# Side-chain changes in a minibinder against orotate phosphoribosyltransferase

The target was orotate phosphoribosyltransferase from Aspergillus.

Target sequence: MSLSSAEKKRLRDRRAQQTLRTKKQQYTAQLEDKVAHCERYHDDSGTQHLLQVIEGLQRENQLLRNRQEGLKTLITSSLRRPLRDPERLAFGWLGYHYSKWLFNPTPETFAKLPTFMHPVEEQLRIPHPASLDMLIWPEIRVTLIREWEVYSRQRDDLFGFLACCLKVRWPWGESILERDERNELVIKKRFHEMIMCKEGWGITREFVGVWPDVVRGVDVGEVLMEIG

Starting binder sequence: MNKVNKKKLKKIFDVSDLRFFYKFFPEFILLIFFSANGDDDSEKLFLEAFEIKRKNGPSSVRKIIKKLAKKGDFHEEFLKKIS

Co-folded model of the target and the binder:
């Protein structure tokens, strides 16, 4: 019996196709068997526990996705609205006076601190990074200090959001510095008064949306600031 | 007061804090070094450094910090950690 080279090739190709079909049939049968096994046992308490775990994981995944979208929004906002001079001056001024008091705690250095920056008990009792002491609202400081082991893994993201989302209630384009009669640079009196009271500060909606647990101790309606 | 203030500052602010300040508030880093040199008018120096930043942008302040590090006014190793 003599087969041509073309006939031998067709036979090899047919056998290869059959082998592939057999492997697909075996894999399909394995999957169908696994499904049938799950269906026979899906009404037990173990199945209900797994469904609860899946729902929990889905909620956590959605929270993480919301945080990712908030971060993308913050990055876009930062490219469009760089950190303003009023916030830079205010953070530097308050942080400077707080640092002076830490280095040299006297009645004179303490007197430079606005009331909202006076340390609360948690700042004295619980170990934490000193930068948390510079946050405007004592309630936010306390939350972060008490739960720092939770937030420390996200420190760069959290501080990035704070830098971009904490705002002074100061009009766009209005000056913050002036020269006195001796031509020396001074902080404008109205600006100084604004930054030295808690009500002169606000938080943007982006921060509250991404970090709702951080702000749970404040009245969000009072601290929320619109994007101008 | 100068070297002692720098040592106290490193004890108070960890590297992550200083890295954050260098990135977002480099004028605060300058203020620390003005204070560490024993200048009693550090509030005035802060405002003047801030005005330089406003005039020339925040990168101008970082350039000043790098120049001070080369002159030995900052620890170069310190700047590598916070950059």
């Amino acid at each position: 019996m003599s087969l041509s080279s073309a006939e031998k090739k067709r036979l090899r190709d047919r056998r290869a196709q059959q082998t592939l079909r057999t492997k697909k049939q075996q894999y399909t049968a394995q999957l169908e068997d696994k499904v049938a096994h799950c269906e026979r046992y899906h009404d037990d308490s173990g199945t209900q526990h797994l469904l609860q775990v899946i729902e929990g994981l889905q909620r956590e995944n959605q929270l993480l996705r919301n945080r990712q979208e908030g971060l993308k929004t913050l990055i876009t906002s930062s490219l469009r609205r760089p950190l303003r001079d009023p916030e830079r001056l205010a953070f530097g001024w308050l942080g400077y006076h707080y640092s002076k008091w830490l280095f040299n705690p006297t009645p004179e250095t303490f007197a430079k601190l606005p009331t909202f920056m006076h340390p609360v008990e948690e700042q004295l009792r619980i170990p934490h990074p000193a930068s948390l002491d510079m946050l405007i609202w004592p309630e936010i400081r306390v939350t972060l200090i008490r739960e720092w082991e939770v937030y420390s893994r996200q420190r760069d993201d959290l501080f990035g959001f704070l830098a971009c989302c904490l705002k002074v209630r100061w009009p766009w384009g209005e000056s913050i510095l002036e020269r006195d009669e001796r031509n020396e640079l001074v902080i404008k009196k109205r600006f100084h008064e604004m930054i030295m009271c808690k009500e002169g500060w606000g938080i943007t909606r982006e921060f509250v949306g991404v970090w709702p647990d951080v702000v749970r101790g404040v009245d969000v309606g009072e601290v929320l600031m619109e994007i101008g | 007061m100068n070297k002692v203030n720098k040592k106290k500052l490193k004890k108070i602010f960890d590297v992550s804090d200083l890295r954050f300040f260098y990135k977002f508030f480099p004028e605060f880093i300058l203020l620390i070094f003005f204070s560490a040199n024993g200048d009693d008018d550090s509030e005035k120096l802060f405002l003047e450094a801030f005005e330089i930043k406003r005039k020339n942008g925040p990168s101008s302040v970082r350039k000043i910090i790098k120049k001070l590090a080369k002159k030995g006014d900052f620890h170069e190793e310190f700047l590598k950690k916070i950059s």

All structures and effects on binding described here were computed, not measured.

## Leu9 to Glu and Phe46 to Tyr

The first variant changed binder Leu9 to Glu and Phe46 to Tyr, and scored level with the starting design, which remained the baseline. In helix 1, glutamate gave up the leucine's contact with target Phe103. In helix 4, tyrosine lay against target Leu89, Gly92 and Trp93 as phenylalanine had, suggesting that this surface accepted either aromatic ring.

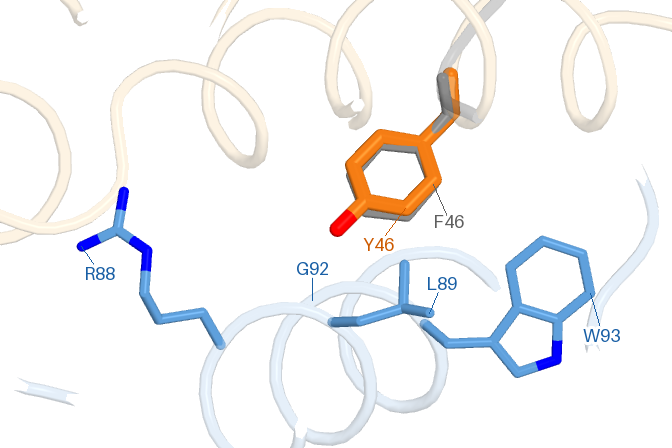
Phe46 to Tyr, with the old side chain in gray, the new one in orange, and target Arg88, Leu89, Gly92 and Trp93 in blue. The close-ups each come from a single predicted structure, whose polar contacts are dashed; the text follows the consensus of the predictions, so the two can differ.

## Phe20 to Tyr and Phe46 to Arg

Combining Phe20 to Tyr with Phe46 to Arg was computed to be unfavorable. Phe20, in helix 2, had rested on target Phe159 and Ala163, and Phe46 on the nonpolar patch around target Trp93. The variant could not be placed reliably, so its contacts were unknown. A charge would plausibly suit that patch poorly, but the added hydroxyl at position 20 may also have mattered.

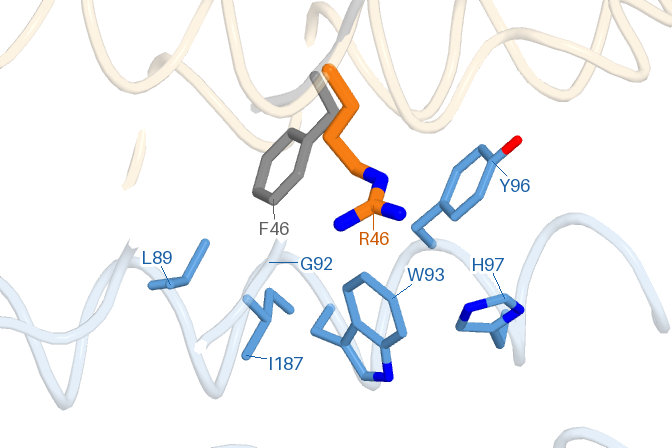
Phe46 to Arg, shown with target Leu89, Gly92, Trp93 and Tyr96.

## Lys53 to Gln

Lys53 to Gln scored above the baseline and was carried forward. This helix 4 lysine had formed a salt bridge with target Asp85, but lay close to the positive charge of target Arg88. The neutral glutamine instead touched that arginine and hydrogen-bonded to it. Relief of repulsion, together with the new bond, probably outweighed the lost salt bridge.

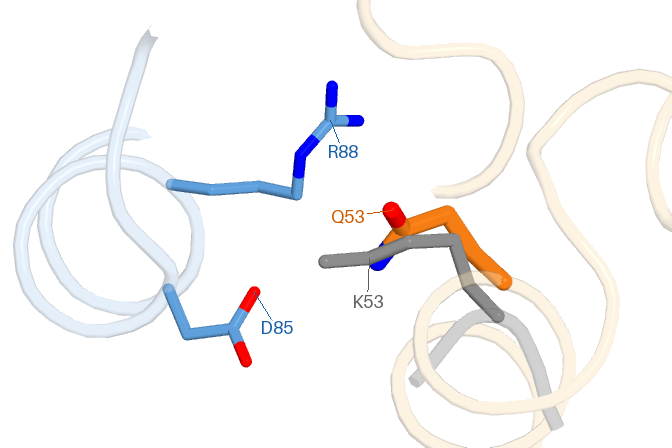
Lys53 to Gln beside target Asp85 and Arg88.

## Leu47 to Ile and Glu51 to Asn

Leu47 to Ile and Glu51 to Asn, both in helix 4, left the score essentially unchanged and were not kept. Isoleucine retained contact with target Trp93 and Leu185 while trading Ile187 for Val186. Asparagine met target Leu185 as glutamate had. The hydrophobic site around position 47 appeared to tolerate different branching at the same side-chain volume.

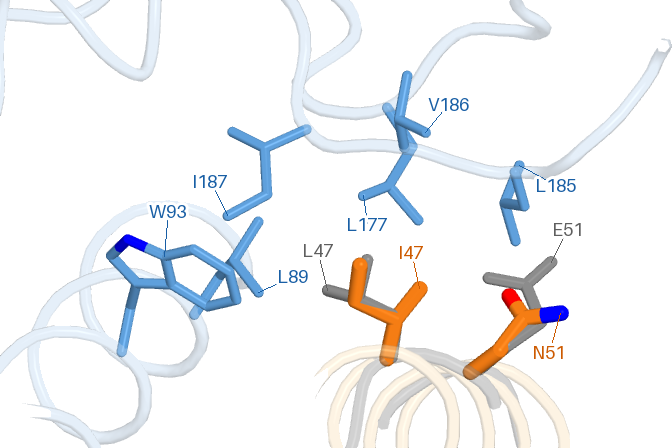
Leu47 to Ile and Glu51 to Asn, with target Trp93, Leu185, Val186 and Ile187.

## Phe24 to Trp

Changing Phe24 to Trp in helix 2 was computed to be neutral, and the baseline stood. Both residues hydrogen-bonded to target Arg88 through their backbone, an interaction that needs no particular side chain. The larger ring found no additional steady contact, which may explain why it added nothing.

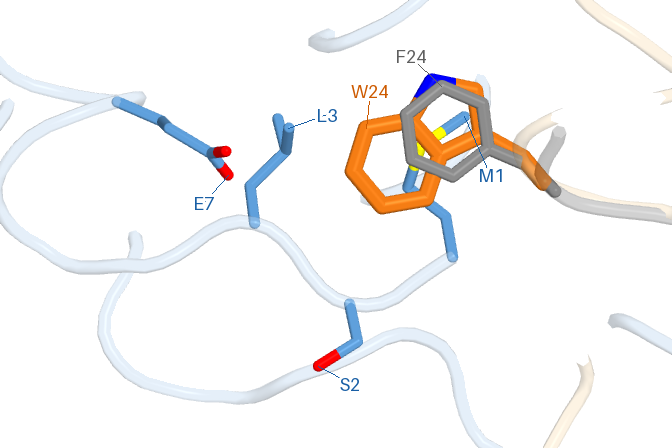
Phe24 to Trp, shown with target Met1, Ser2, Leu3 and Glu7.

## Lys8 to Arg

The Lys8 to Arg variant scored about the same as the baseline and was set aside. The helix 1 lysine had only grazed target Phe103, whereas arginine lay against it and hydrogen-bonded to its backbone. Binder Ser35 meanwhile lost contact with the same residue, possibly offsetting the gain.

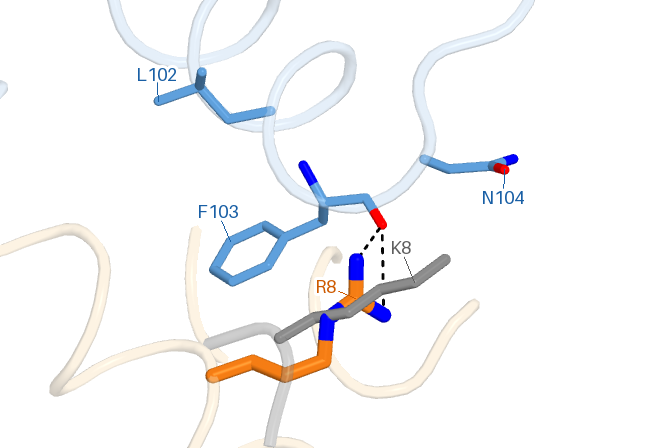
Lys8 to Arg near target Leu102, Phe103 and Asn104.

## Lys23 to Phe

Lys23 to Phe was inferior by the score. Neither residue at this helix 2 position made a lasting contact with the target, so local contacts did not explain the result. The effect may have been indirect: in the preceding loop, binder Phe13 lost target Ala130 and Met134, and binder Asp14 lost its salt bridge to target Arg155.

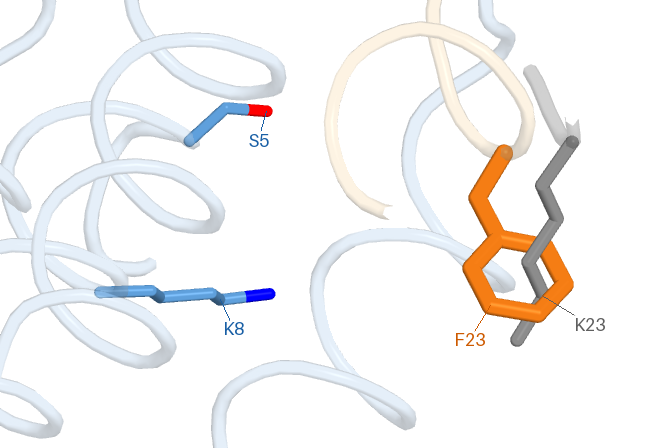
Lys23 to Phe, shown with target Ser5 and Lys8.

## Ile12 to Leu and Phe13 to Leu

Together, Ile12 to Leu and Phe13 to Leu scored below the baseline. Position 12, in helix 1, kept target Phe103 but lost Leu102. In the adjoining loop, Phe13 had reached target Ala130 and Met134, while leucine found no stable partner. The binder shifted and its Asp14 parted from target Arg155. The smaller residue at position 13 may have anchored the loop less well, although the two mutations were not separated.

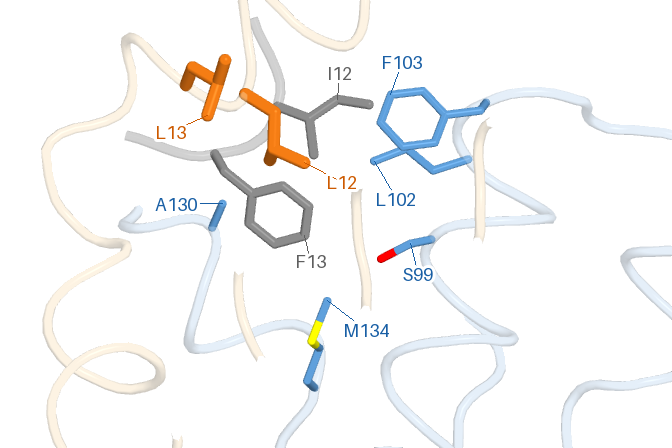
Ile12 to Leu and Phe13 to Leu, with target Leu102, Phe103, Ala130 and Met134.

## Phe13 to Val and Lys23 to Arg

Pairing Phe13 to Val with Lys23 to Arg was computed to be unfavorable. Valine touched target Leu102 and Ala130 but not Met134, and arginine gained a salt bridge to target Asp156. The binder moved, with its Leu9 and Ile12 both leaving target Phe103. This again suggested a need for a large side chain at position 13, without isolating it.

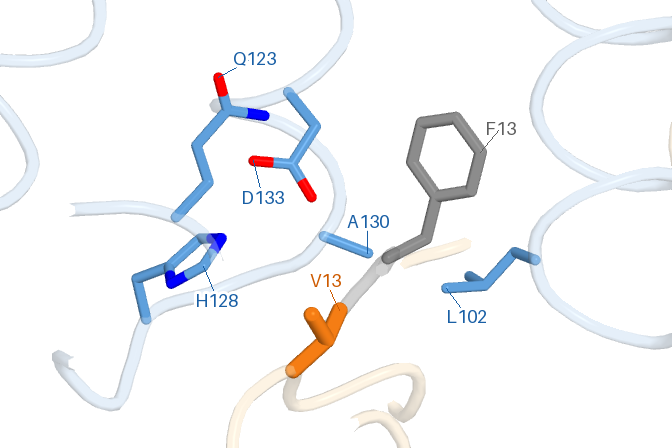
Phe13 to Val near target Leu102, His128 and Ala130, with the old binder laid onto the new pose.

## Phe28 to Thr and Leu47 to Gly

The variant carrying Phe28 to Thr and Leu47 to Gly scored below the baseline. Phe28, in helix 3, had covered target Gly95 and Met134, while threonine only brushed target Phe91 and Gly92. Glycine removed the side chain that had met target Trp93, Leu185 and Ile187, and may also have loosened helix 4. Either loss of hydrophobic bulk could have been responsible.

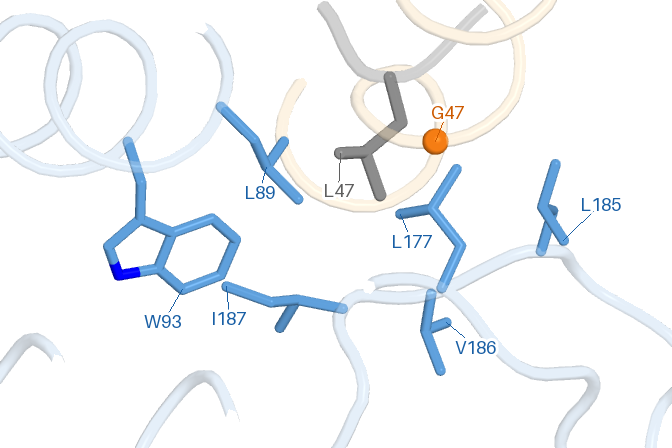
Leu47 to Gly among target Trp93, Leu177, Leu185 and Ile187.

## Phe28 to Leu and Leu31 to Phe

Phe28 to Leu with Leu31 to Phe was superior by the score, and both joined Gln53 in the baseline. Leu28 kept target Gly95 and exchanged Met134 for Tyr96, while binder Phe21 took up target Met134. One turn along helix 3, Phe31 met target Tyr96 as leucine had. Moving the ring along the helix may have improved the fit around this tyrosine, but neither mutation could be credited alone.

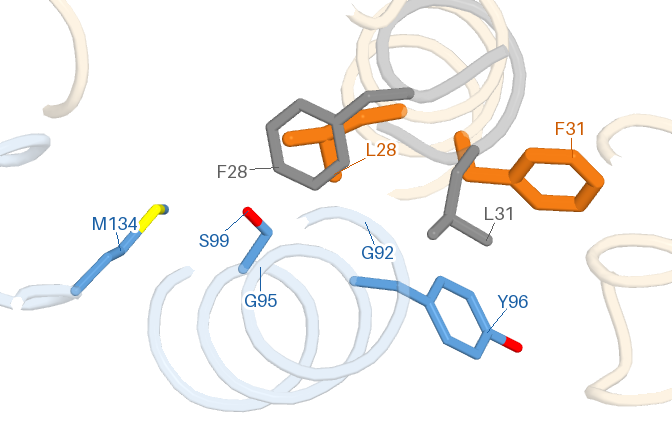
Phe28 to Leu and Leu31 to Phe, with target Gly95, Tyr96 and Met134.

## Asp41 to Gln and Ser42 to Leu

Two loop mutations, Asp41 to Gln and Ser42 to Leu, together scored above the baseline and were retained. Both original residues had hydrogen-bonded to target Tyr96, and Asp41 had also paired with target Lys100. Glutamine made no persistent contact and leucine only skimmed the tyrosine, so the local changes did not account for the gain. It may have come from the binder's altered position, which brought its Phe13 to target Leu102, its Phe24 to target Gly160, and its Arg19 into a salt bridge with target Asp156.

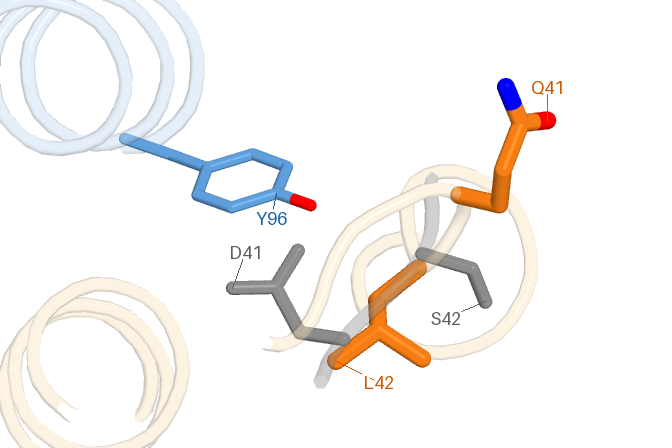
Asp41 to Gln and Ser42 to Leu near target Tyr96, with the old binder superimposed on the new pose.

## Leu47 to Phe

Leu47 to Phe was inferior to the baseline by the score. The ring kept the leucine's partners, target Trp93, Leu177, Leu185, Val186 and Ile187, and added target Leu89. However, the binder was displaced and its Glu43 lost target His97. Phenylalanine was probably too bulky for this site, despite touching more of it.

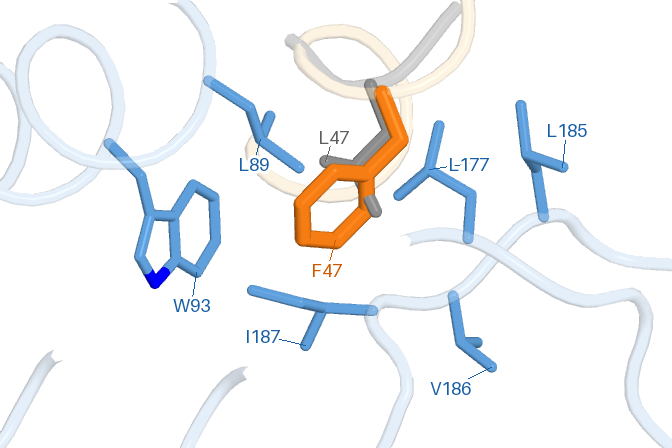
Leu47 to Phe among target Leu89, Trp93, Leu177 and Leu185.

## Ser35 to Trp and Glu43 to Trp

With Ser35 to Trp and Glu43 to Trp, the binder scored far below the baseline. Position 35, in helix 3, moved from target Ser99 and Lys100 to Phe103. In helix 4, Trp43 lay against target Leu89, Trp93, Tyr96 and Ile187 but forfeited the glutamate's salt bridges to target Lys100 and Lys112. The pose also changed. Lost charge pairing and crowding by the large rings were both plausible causes.

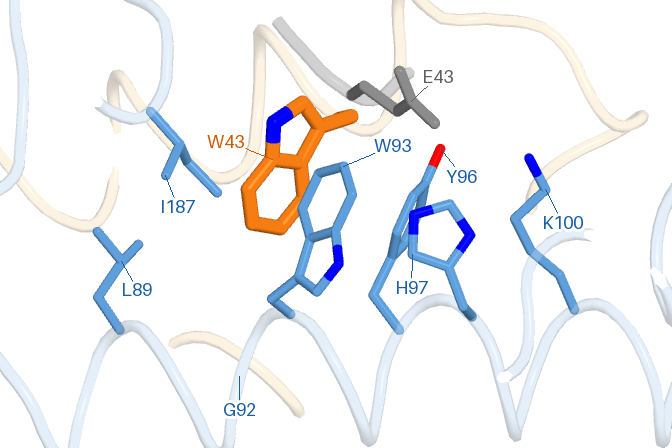
Glu43 to Trp, with target Trp93, Tyr96, His97 and Lys100.

## Leu28 to Gln

Leu28 to Gln was computed to be strongly unfavorable. Leucine had sat against target Gly95 and Tyr96, whereas glutamine met target Phe91 in a shifted complex, and binder Phe13 lost target Leu102 and Phe103. A polar amide probably could not replace hydrophobic packing here, consistent with the earlier variant containing Thr28.

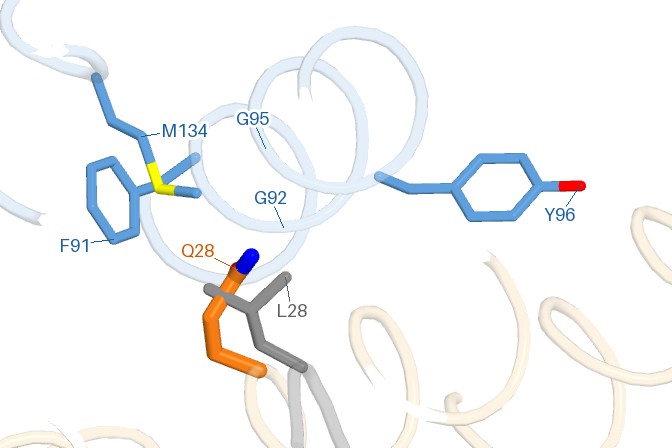
Leu28 to Gln near target Phe91, Gly95 and Tyr96, with the old binder overlaid on the new pose.

## The resulting design

The best design carried Phe28 to Leu, Leu31 to Phe, Asp41 to Gln, Ser42 to Leu and Lys53 to Gln. It scored far above the starting binder, and its interface was predicted with confidence.

Final binder sequence: MNKVNKKKLKKIFDVSDLRFFYKFFPELILFIFFSANGDDQLEKLFLEAFEIQRKNGPSSVRKIIKKLAKKGDFHEEFLKKIS

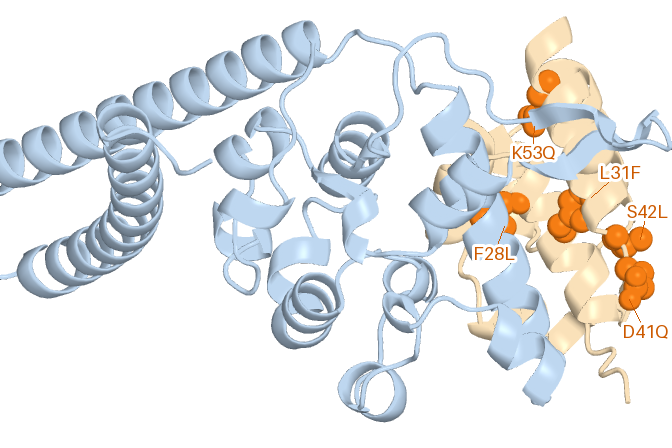
The whole final complex, with the target in pale blue, the binder in pale orange and the mutated side chains as orange spheres.

## What the target wants from a binder

The predictions favored a broad hydrophobic face. Binder Leu28 and Phe31 met target Tyr96, Phe46 and Leu47 met target Trp93, and Phe50 reached target Leu89, Ile176 and Leu177. Binder Ile12 and Phe13 covered target Leu102 and Phe103, while the binder's phenylalanines at 20, 21, 24 and 25 extended the interface. Position 28 appeared to need a nonpolar side chain and position 47 a medium-sized aliphatic one. Aromatic rings seemed preferable at 13 and 46, though only paired mutations supported this.

Around that face, the models favored complementary charges: binder Asp14 and Asp17 with target Arg155, Arg19 with target Asp156, and Glu43 with target Lys100 and Lys112. Neutral glutamine was preferred to lysine at position 53, although its hydrogen bond to target Arg88 did not persist in the final complex. The predictions argued against a polar residue at 28 and phenylalanine at 23 or 47. Less directly, they also disfavored smaller residues at 13, glycine at 47, arginine at 46, and tryptophans at 35 and 43 together.